User: Here is the target, a CYTH domain protein from Pirellulaceae: MSQYEVELKFPVADLAALRTQLIDRGARPLGIQQHRDTYYNHPCRDFAQTHEALRIRRVDDQPMITYKGAKLDSPVKTRIELEWALGAGDADGSNTEALLVHLGFRRVAEVAKQRESFAVQPEAPSSELTVTLDDVQRVGTYAEIECIAEADGIERAQEYVQAFAESLGLQNPEKRSYLRMLLQADA

Here is the starting minibinder: SKYTNEELNEMRDELIAEAEKLAERVEERIKKGINLAENEAAMGQLKIVQLALELAKESDDKEGKEMVVKPIREFLKQFKKNLEEAEAADAAAS

Co-folded model of the target and the binder:
């Protein structure tokens, strides 16, 4: 039931060049989406200090909710991720936002981006790698390489994500979340 | 606050258990195909409640815990009442 997100993020000056490289390697395009991510903080703990995240993500106006647990101490960002669509009963996410506020959660900020996603068929891990090319409003342009793993597959996923990033020539991973970078730019 | 930290922890743990039981009942209705959109939304609400309570376990902030525990208790009380009414309506229709 618990799934871990394993990811690396890199600043990328030329997203088009990286896109060409991915296509030349046979990565499968998954499409382009507009994301509006509204982040919330818990009343008992400060997610800025614990490195957790809770957001309502609206993908082309269709809402889902994501919780990301505290990061494990590792060179590749690794943490529990829980995610589900809000569905027809909450078509714009406003009912879920009202519930969060009622339960004491506090709105922090909104991160907006255009994301183009690619699937890369794995040889080693049990699930695909996802590579995203992100144009993030007020933050910049980045790539993320992600794999989802169960607890017993985390190390293999970390190795695969690292190896794939190296094969693309990506260096100097960015450790901050887009939310953290946005908040620092606004300060 | 009129509650001690220990009392809030006990209330929190009781609410976690109640939310789990309610989630099992809602999942059963989803498996039977009953009012899928409504019951899937209800399951999402219970997941949020469970998350809020679980994250309160790692805190010594009594006031913060009270801000989570008290509204969840009222929410689950109403949730349970609504679920019981829906279950009764299902039995009457069969």
């Amino acid at each position: 039931m618990s799934q871990y997100e394993v990811e690396l993020k890199f600043p990328v000056a030329d997203l088009a060049a990286l896109r060409t490289q991915l296509i030349d390697r046979g990565a499968r395009p998954l499409g382009i989406q507009q994301h509006r991510d509204t982040y919330y903080n818990h009343p008992c703990r400060d997610f800025a200090q614990t490195h957790e995240a809770l957001r309502i993500r609206r993908v082309d106006d269709q809402p889902m909710i994501t919780y990301k647990g505290a990061k494990l101490d590792s060179p590749v960002k690794t943490r529990i991720e829980l995610e589900w669509a809000l569905g027809a009963g909450d078509a714009d996410g406003s009912n879920t936002e009202a519930l969060l506020v009622h339960l004491g959660f506090r709105r922090v900020a909104e991160v907006a981006k255009q994301r183009e996603s690619f699937a890369v068929q794995p040889e080693a891990p049990s699930s695909e790698l996802t590579v995203t090319l992100d144009d993030v409003q007020r933050v910049g342009t980045y790539a993320e390489i992600e794999c989802i793993a169960e607890a017993d597959g985390i190390e293999r996923a970390q190795e695969y994500v690292q190896a794939f990033a190296e094969s693309l020539g990506l260096q100097n991973p960015e450790k901050r979340s887009y939310l953290r970078m946005l908040l620092q730019a606004d300060a | 606050s009129k509650y001690t930290n220990e009392e809030l922890n006990e209330m929190r743990d009781e609410l976690i258990a109640e939310a789990e039981k309610l989630a099992e009942r809602v999942e059963e209705r989803i498996k039977k195909g009953i009012n899928l959109a409504e019951n899937e939304a209800a399951m999402g609400q219970l997941k949020i409640v469970q998350l809020a309570l679980e994250l309160a376990k790692e805190s010594d902030d009594k006031e913060g815990k009270e801000m989570v525990v008290k509204p969840i208790r009222e929410f689950l009380k109403q949730f349970k009442k609504n679920l019981e009414e829906a279950e009764a309506a299902d039995a009457a229709a069969s």

Where do they meet?

Reply: The binder's second and third helices cover a hydrophobic patch that includes the target's Tyr67, Trp84, Leu99 and Leu103, beside its loop from His42 to Arg45. All structures and binding effects here are computed, not measured.

User: The first round makes two binder edits, A41Q and L51W. Ala41 grazes target Gly89, and Leu51 rests on target Tyr67. Hypothetically, would they make binding worse or better?

Reply: Far worse, by prediction. No reliable bound arrangement emerges. Tryptophan may be too bulky beside target Tyr67, but neither edit is tested alone. The starting design remains the current lead.

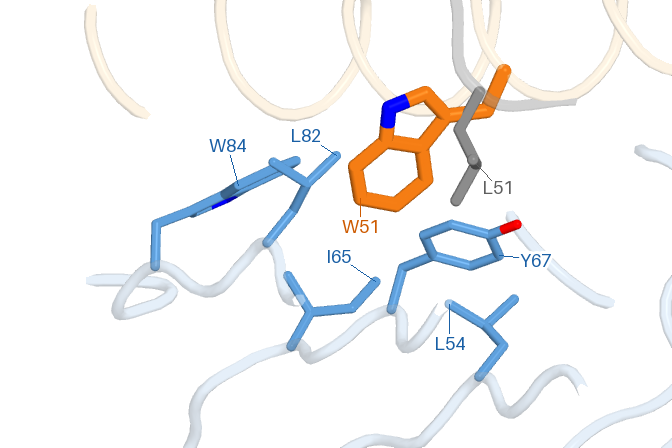
L51W near target Tyr67 and Trp84, with the old side chain gray, the new one orange and target residues blue. Each close-up shows one of several predicted models, with close polar atoms joined by dashes; the discussion ignores those that don't recur across predictions.

User: Suppose A41E and I48V were present. Ala41 skims target Gly89, while Ile48 lies against target Ile65, Trp84 and Leu99. Would this become a poorer binder?

Reply: No, it is predicted to be a better one, and it becomes the current lead. Glu41 meets target Gly89 and hydrogen-bonds to Asn95, despite the like charge of nearby Asp90. Val48 sits on target Leu99 and Leu100. Either edit could be responsible.

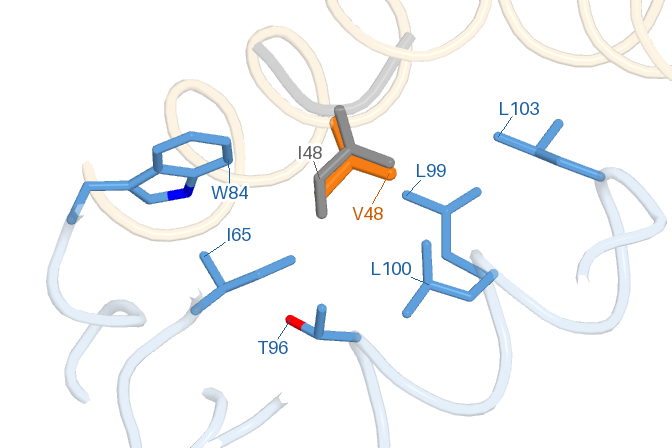
I48V among target Ile65, Trp84, Leu99 and Leu100.

User: Leu55 touches target His42, Phe47 and Tyr67, and Met67 touches target Pro43. Would you expect L55W with M67T to help engagement?

Reply: No, they are expected to hinder it greatly. Trp55 reaches target Arg45, Leu54 and Phe105 but leaves His42, while Thr67 gives up target Pro43. A disturbed fit along that loop may explain it.

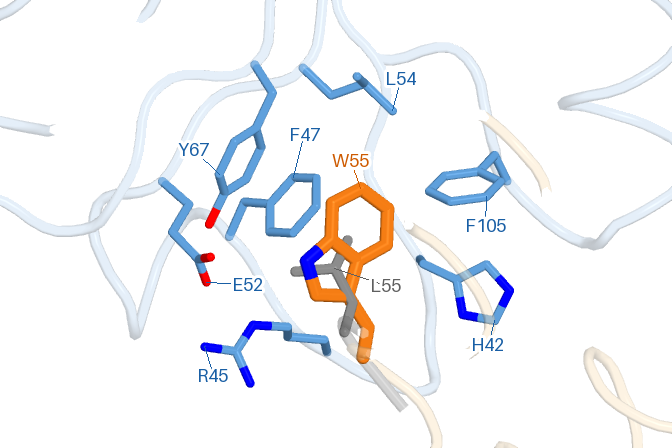
L55W near target His42, Phe47 and Tyr67.

User: V48I restores isoleucine where valine contacts target Leu99 and Leu100. Weaker or stronger?

Reply: Neither, in the prediction, so Val48 stays. Isoleucine regains target Ile65 and Trp84, while the binder's Glu41 loses target Gly89 and Asn95. Either branched side chain seems to suit this patch, which suggests that A41E supplies most of the earlier gain.

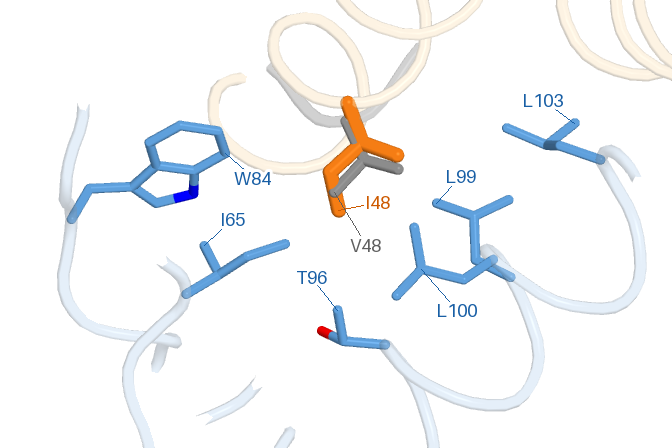
V48I among target Ile65, Trp84 and Leu99.

User: In the third helix, Ile72 leans on target Leu103, and Glu85 has no lasting target contact. After I72V and E85A, how well does it bind?

Reply: Probably better than before, as modelled, and both edits join the current lead. Val72 keeps target Leu103, Ala85 stays clear of the interface, and the binder's Leu55 gains packing and a backbone hydrogen bond with target Arg45. A smaller residue at 72 might let the helices settle, or alanine might stabilize its helix.

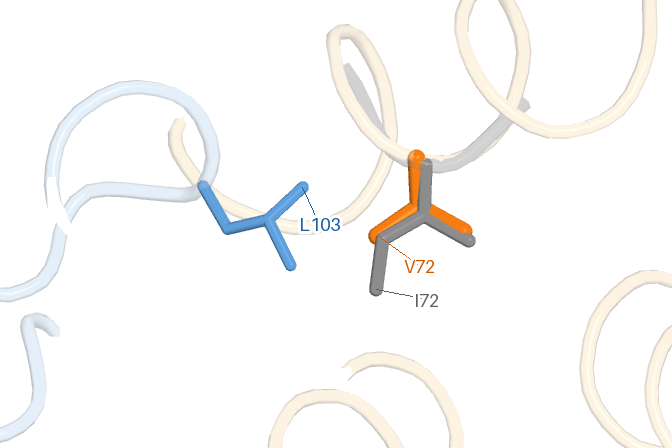
I72V beside target Leu103.

User: Gly44, in the second helix, only brushes target Trp84. Would G44N make binding worse or better?

Reply: Neither, by prediction, so glycine stays. Asparagine merely skims target Trp84 and Leu86, apparently adding too little to matter.

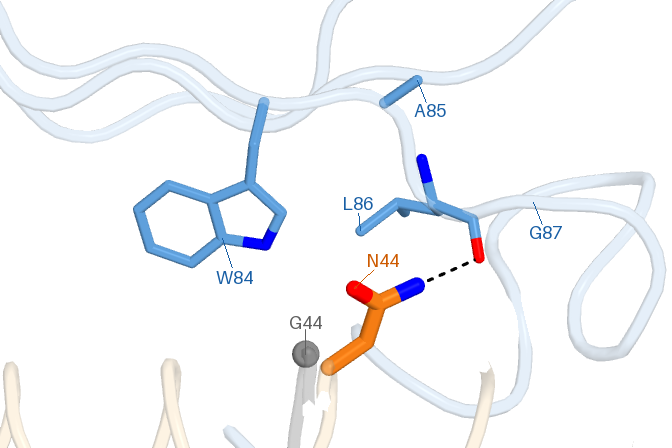
G44N near target Trp84 and Leu86.

User: Suppose G44N and V48I came together, replacing the glycine near target Trp84 and the valine on target Leu99 and Leu100. A poorer binder?

Reply: No, it is computed to be about as good as before, and neither edit is kept. Asn44 hydrogen-bonds to target Trp84 and Thr96, and Ile48 adds contact with that threonine. The new bonds may only repay the cost of shedding water.

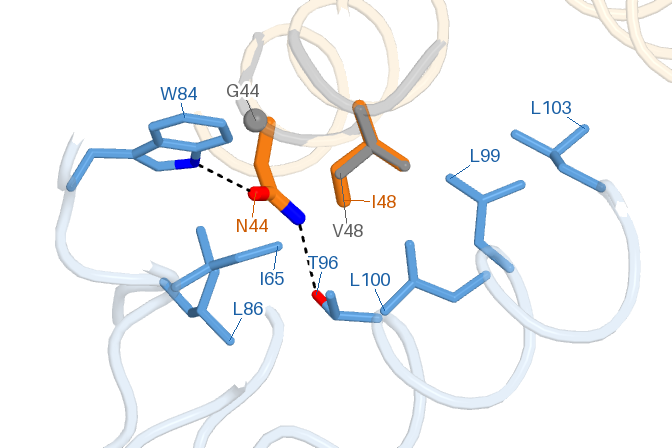
V48I and G44N near target Trp84, Thr96 and Leu99.

User: Glu41 lies against target Gly89 and Asp90 and hydrogen-bonds to Asn95. Would you expect E41L to help?

Reply: No, predicted engagement seems unaffected, so glutamate stays. Leucine still touches target Gly89 and Asp90. Losing the hydrogen bond and relieving the charge repulsion may cancel out.

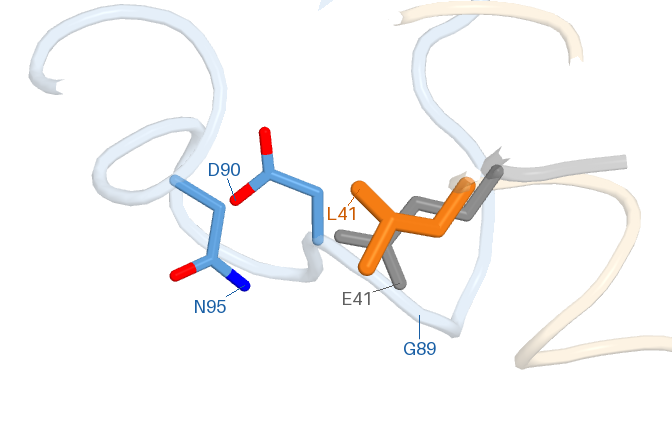
E41L near target Gly89, Asp90 and Asn95.

User: Val49, in the second helix, hardly reaches target Leu103. Is the effect of V49W on affinity positive, negative, or null?

Reply: Strongly negative, in the prediction. The binder can no longer be placed with confidence. There is probably no room for an indole ring here: a light contact need not mean empty space.

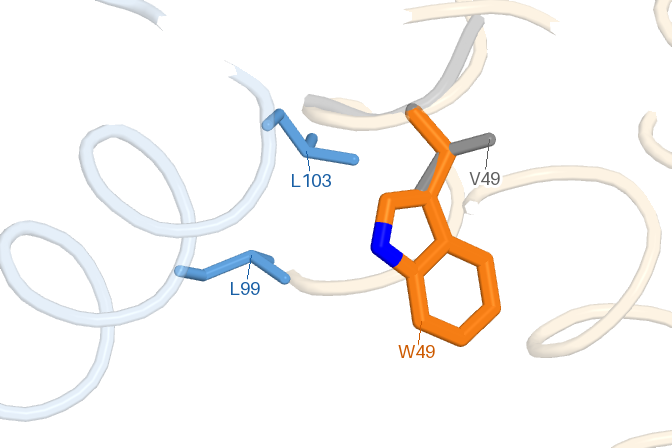
V49W near target Leu99 and Leu103.

User: E41D shortens the glutamate that meets target Gly89, Asp90 and Asn95. Weaker or stronger?

Reply: Neither, as modelled, and the current lead stands. Aspartate touches target Gly87 and Gly89 and hydrogen-bonds to the latter's backbone. Since leucine also serves, reaching this loop may matter more than the particular chemistry.

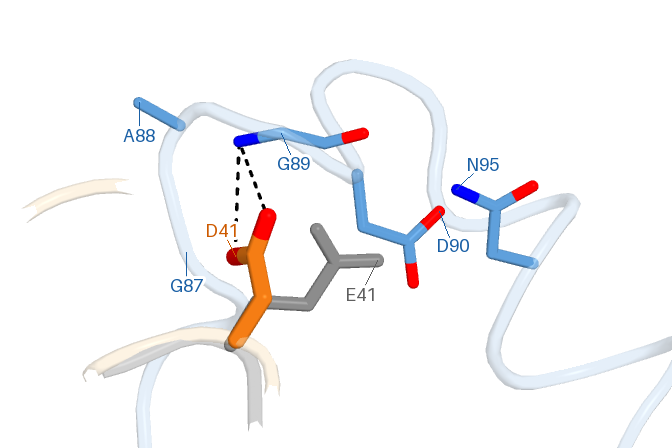
E41D near target Gly87, Gly89 and Asn95.

User: Glu58, in a binder loop, forms a salt bridge with target Arg45, and Phe75 rests on target Leu99. After E58W and F75W, how well does it bind?

Reply: Probably about as well as before, by prediction, so neither is kept. Trp58 has no stable partner, and Trp75 keeps target Leu99. Backbone hydrogen bonds to target His42 and Arg45 disappear, while the binder's Val49 gains target Leu99. The salt bridge looks dispensable, though new packing may mask its loss.

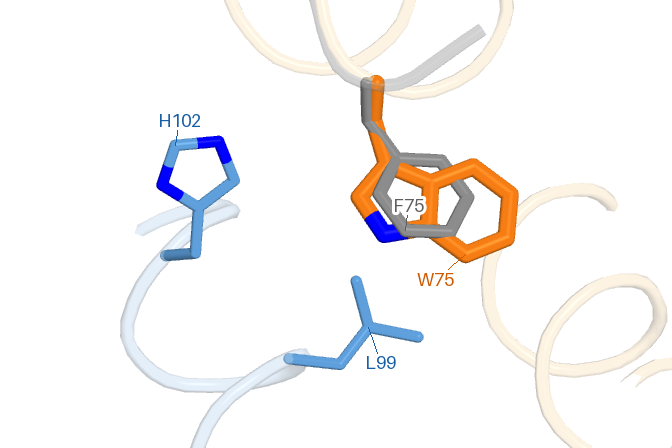
F75W beside target Leu99 and His102.

User: Leu55 nestles among target His42, Arg45, Phe47 and Tyr67, with Phe75 on target Leu99. Would L55F with F75M make binding worse or better?

Reply: Worse, as computed. Met75 keeps target Leu99. Phe55 gains target Phe105 but loses His42 and the backbone bond to Arg45, and the binder's Ala52 loses its bond to target His42. The ring may push that loop away, although F75M could contribute.

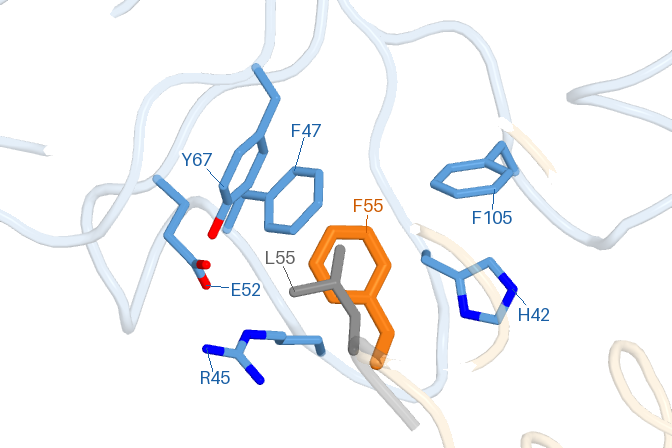
L55F among target His42, Arg45, Phe47 and Phe105.

User: Suppose E41Q and L55Q were present, replacing the glutamate by target Gly89, Asp90 and Asn95 and the leucine in that same pocket. A poorer binder?

Reply: Yes, it is predicted to be far poorer. Gln41 keeps only target Gly89. Gln55 retains most of leucine's contacts but loses target Phe47. Position 41 tolerates other edits, so burying a polar amide at 55 is the likelier cause, though it is not isolated.

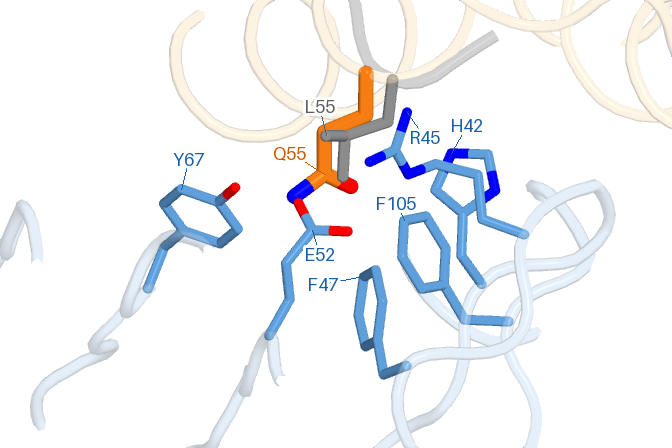
L55Q among target His42, Arg45, Phe47 and Tyr67.

User: Lys47, in the second helix, lies along target Trp84. Would you expect K47E to help?

Reply: No, it is expected to hinder engagement, even though glutamate still touches target Trp84 and adds a hydrogen bond to it. A positive charge may better suit the electron-rich ring and this acidic target.

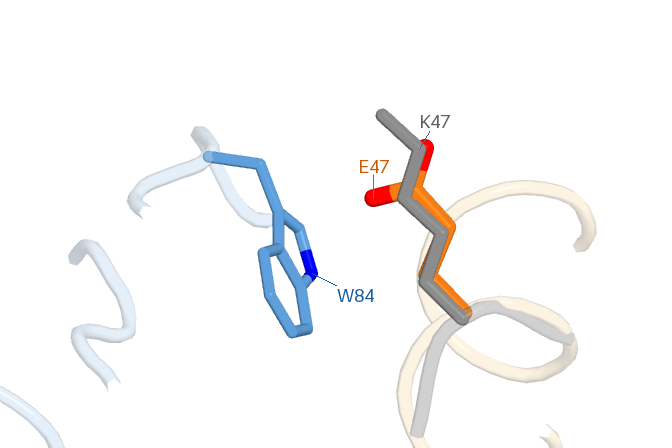
K47E beside target Trp84.

User: Lys65 contacts target Cys44, and Val72 contacts target Leu103. Is the effect of K65E with V72W positive, negative, or null?

Reply: Null, in the prediction, and the current lead is unchanged. Both contacts persist, and Trp72 hydrogen-bonds to the backbone of target Leu103. Losses elsewhere, at target Asn95 and Pro43, may offset the gains.

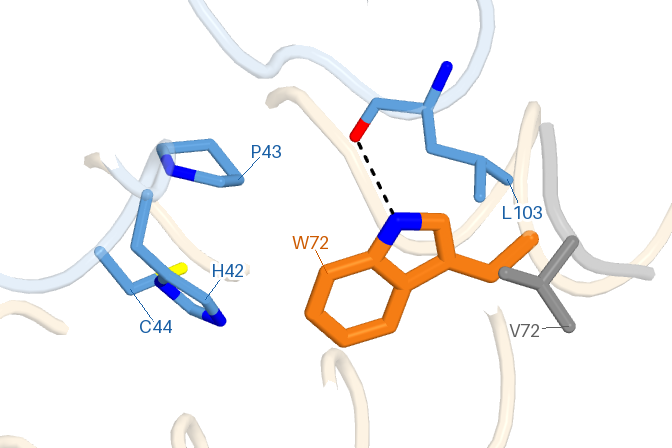
V72W near target Pro43 and Leu103.

User: V72A trims that valine on target Leu103. Weaker or stronger?

Reply: Stronger, by prediction, and it joins the current lead. Ala72 only grazes target Leu103, while the binder's Val49 now presses on target Leu99. The helices may seat more closely, but tryptophan is tolerated alongside K65E, so size alone does not explain it.

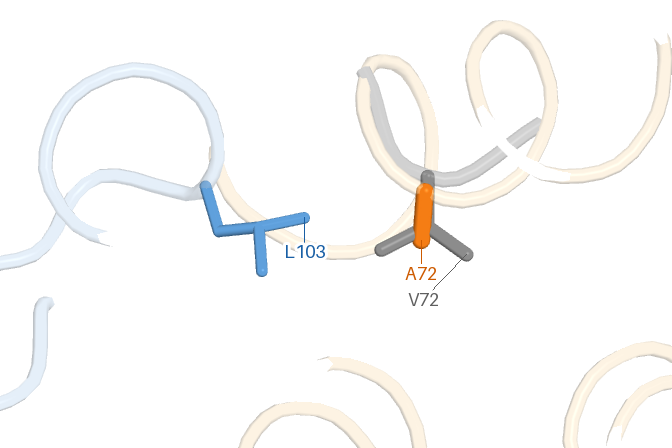
V72A beside target Leu103.

User: Gly44 now makes a backbone hydrogen bond to target Trp84, and Lys65 touches target Cys44. After G44M and K65V, how well does it bind?

Reply: Probably less well, as modelled. Met44 lies against target Trp84 and Leu86 without that bond, and the binder's Val48 loses target Trp84. Val65 keeps target Cys44. Methionine may wedge the surfaces apart, but this round does not separate the edits.

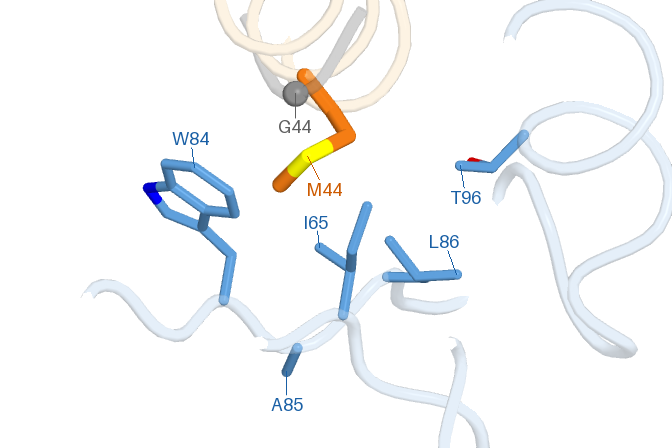
G44M near target Trp84 and Leu86.

User: Which design comes out best?

Reply: The one carrying A41E, I48V, I72A and E85A. It is predicted to bind far better than the start, with a confidently modelled interface: SKYTNEELNEMRDELIAEAEKLAERVEERIKKGINLAENEEAMGQLKVVQLALELAKESDDKEGKEMVVKPAREFLKQFKKNLEAAEAADAAAS

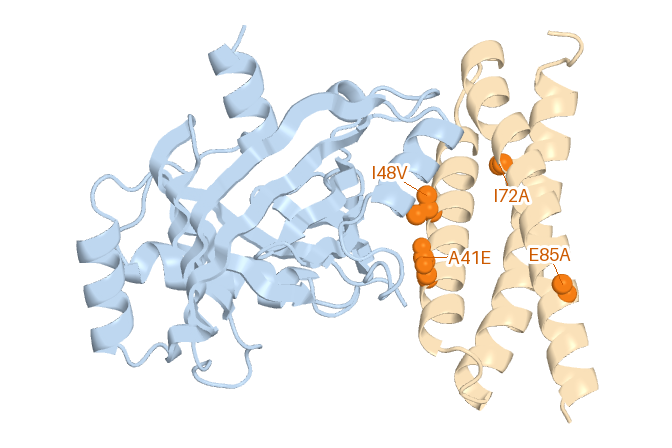
The final complex, with the target pale blue, the binder pale orange and side chains that differ from the start as orange spheres.

User: What does this target want from a binder?

Reply: The predictions favor modest aliphatic side chains along the second helix: valine or isoleucine at 48 and valine at 49 by target Leu99, leucine at 51 on target Tyr67, and leucine at 55 against target Phe47. The backbones of binder Gly44, Ala52 and Leu55 hydrogen-bond to target Trp84, His42 and Arg45, respectively.

They also favor lysine over glutamate at binder position 47, a side chain at 41 that reaches target Gly89, and alanine over valine at 72. Binder Met67, Val68, Pro71 and Phe75 supply hydrophobic contact from the third helix.

They disfavor tryptophan at 49 and, judging only from paired edits, tryptophan at 51, aromatic rings or glutamine at 55, and methionine at 44. Extra bulk or hydrogen bonds do not by themselves improve predicted binding.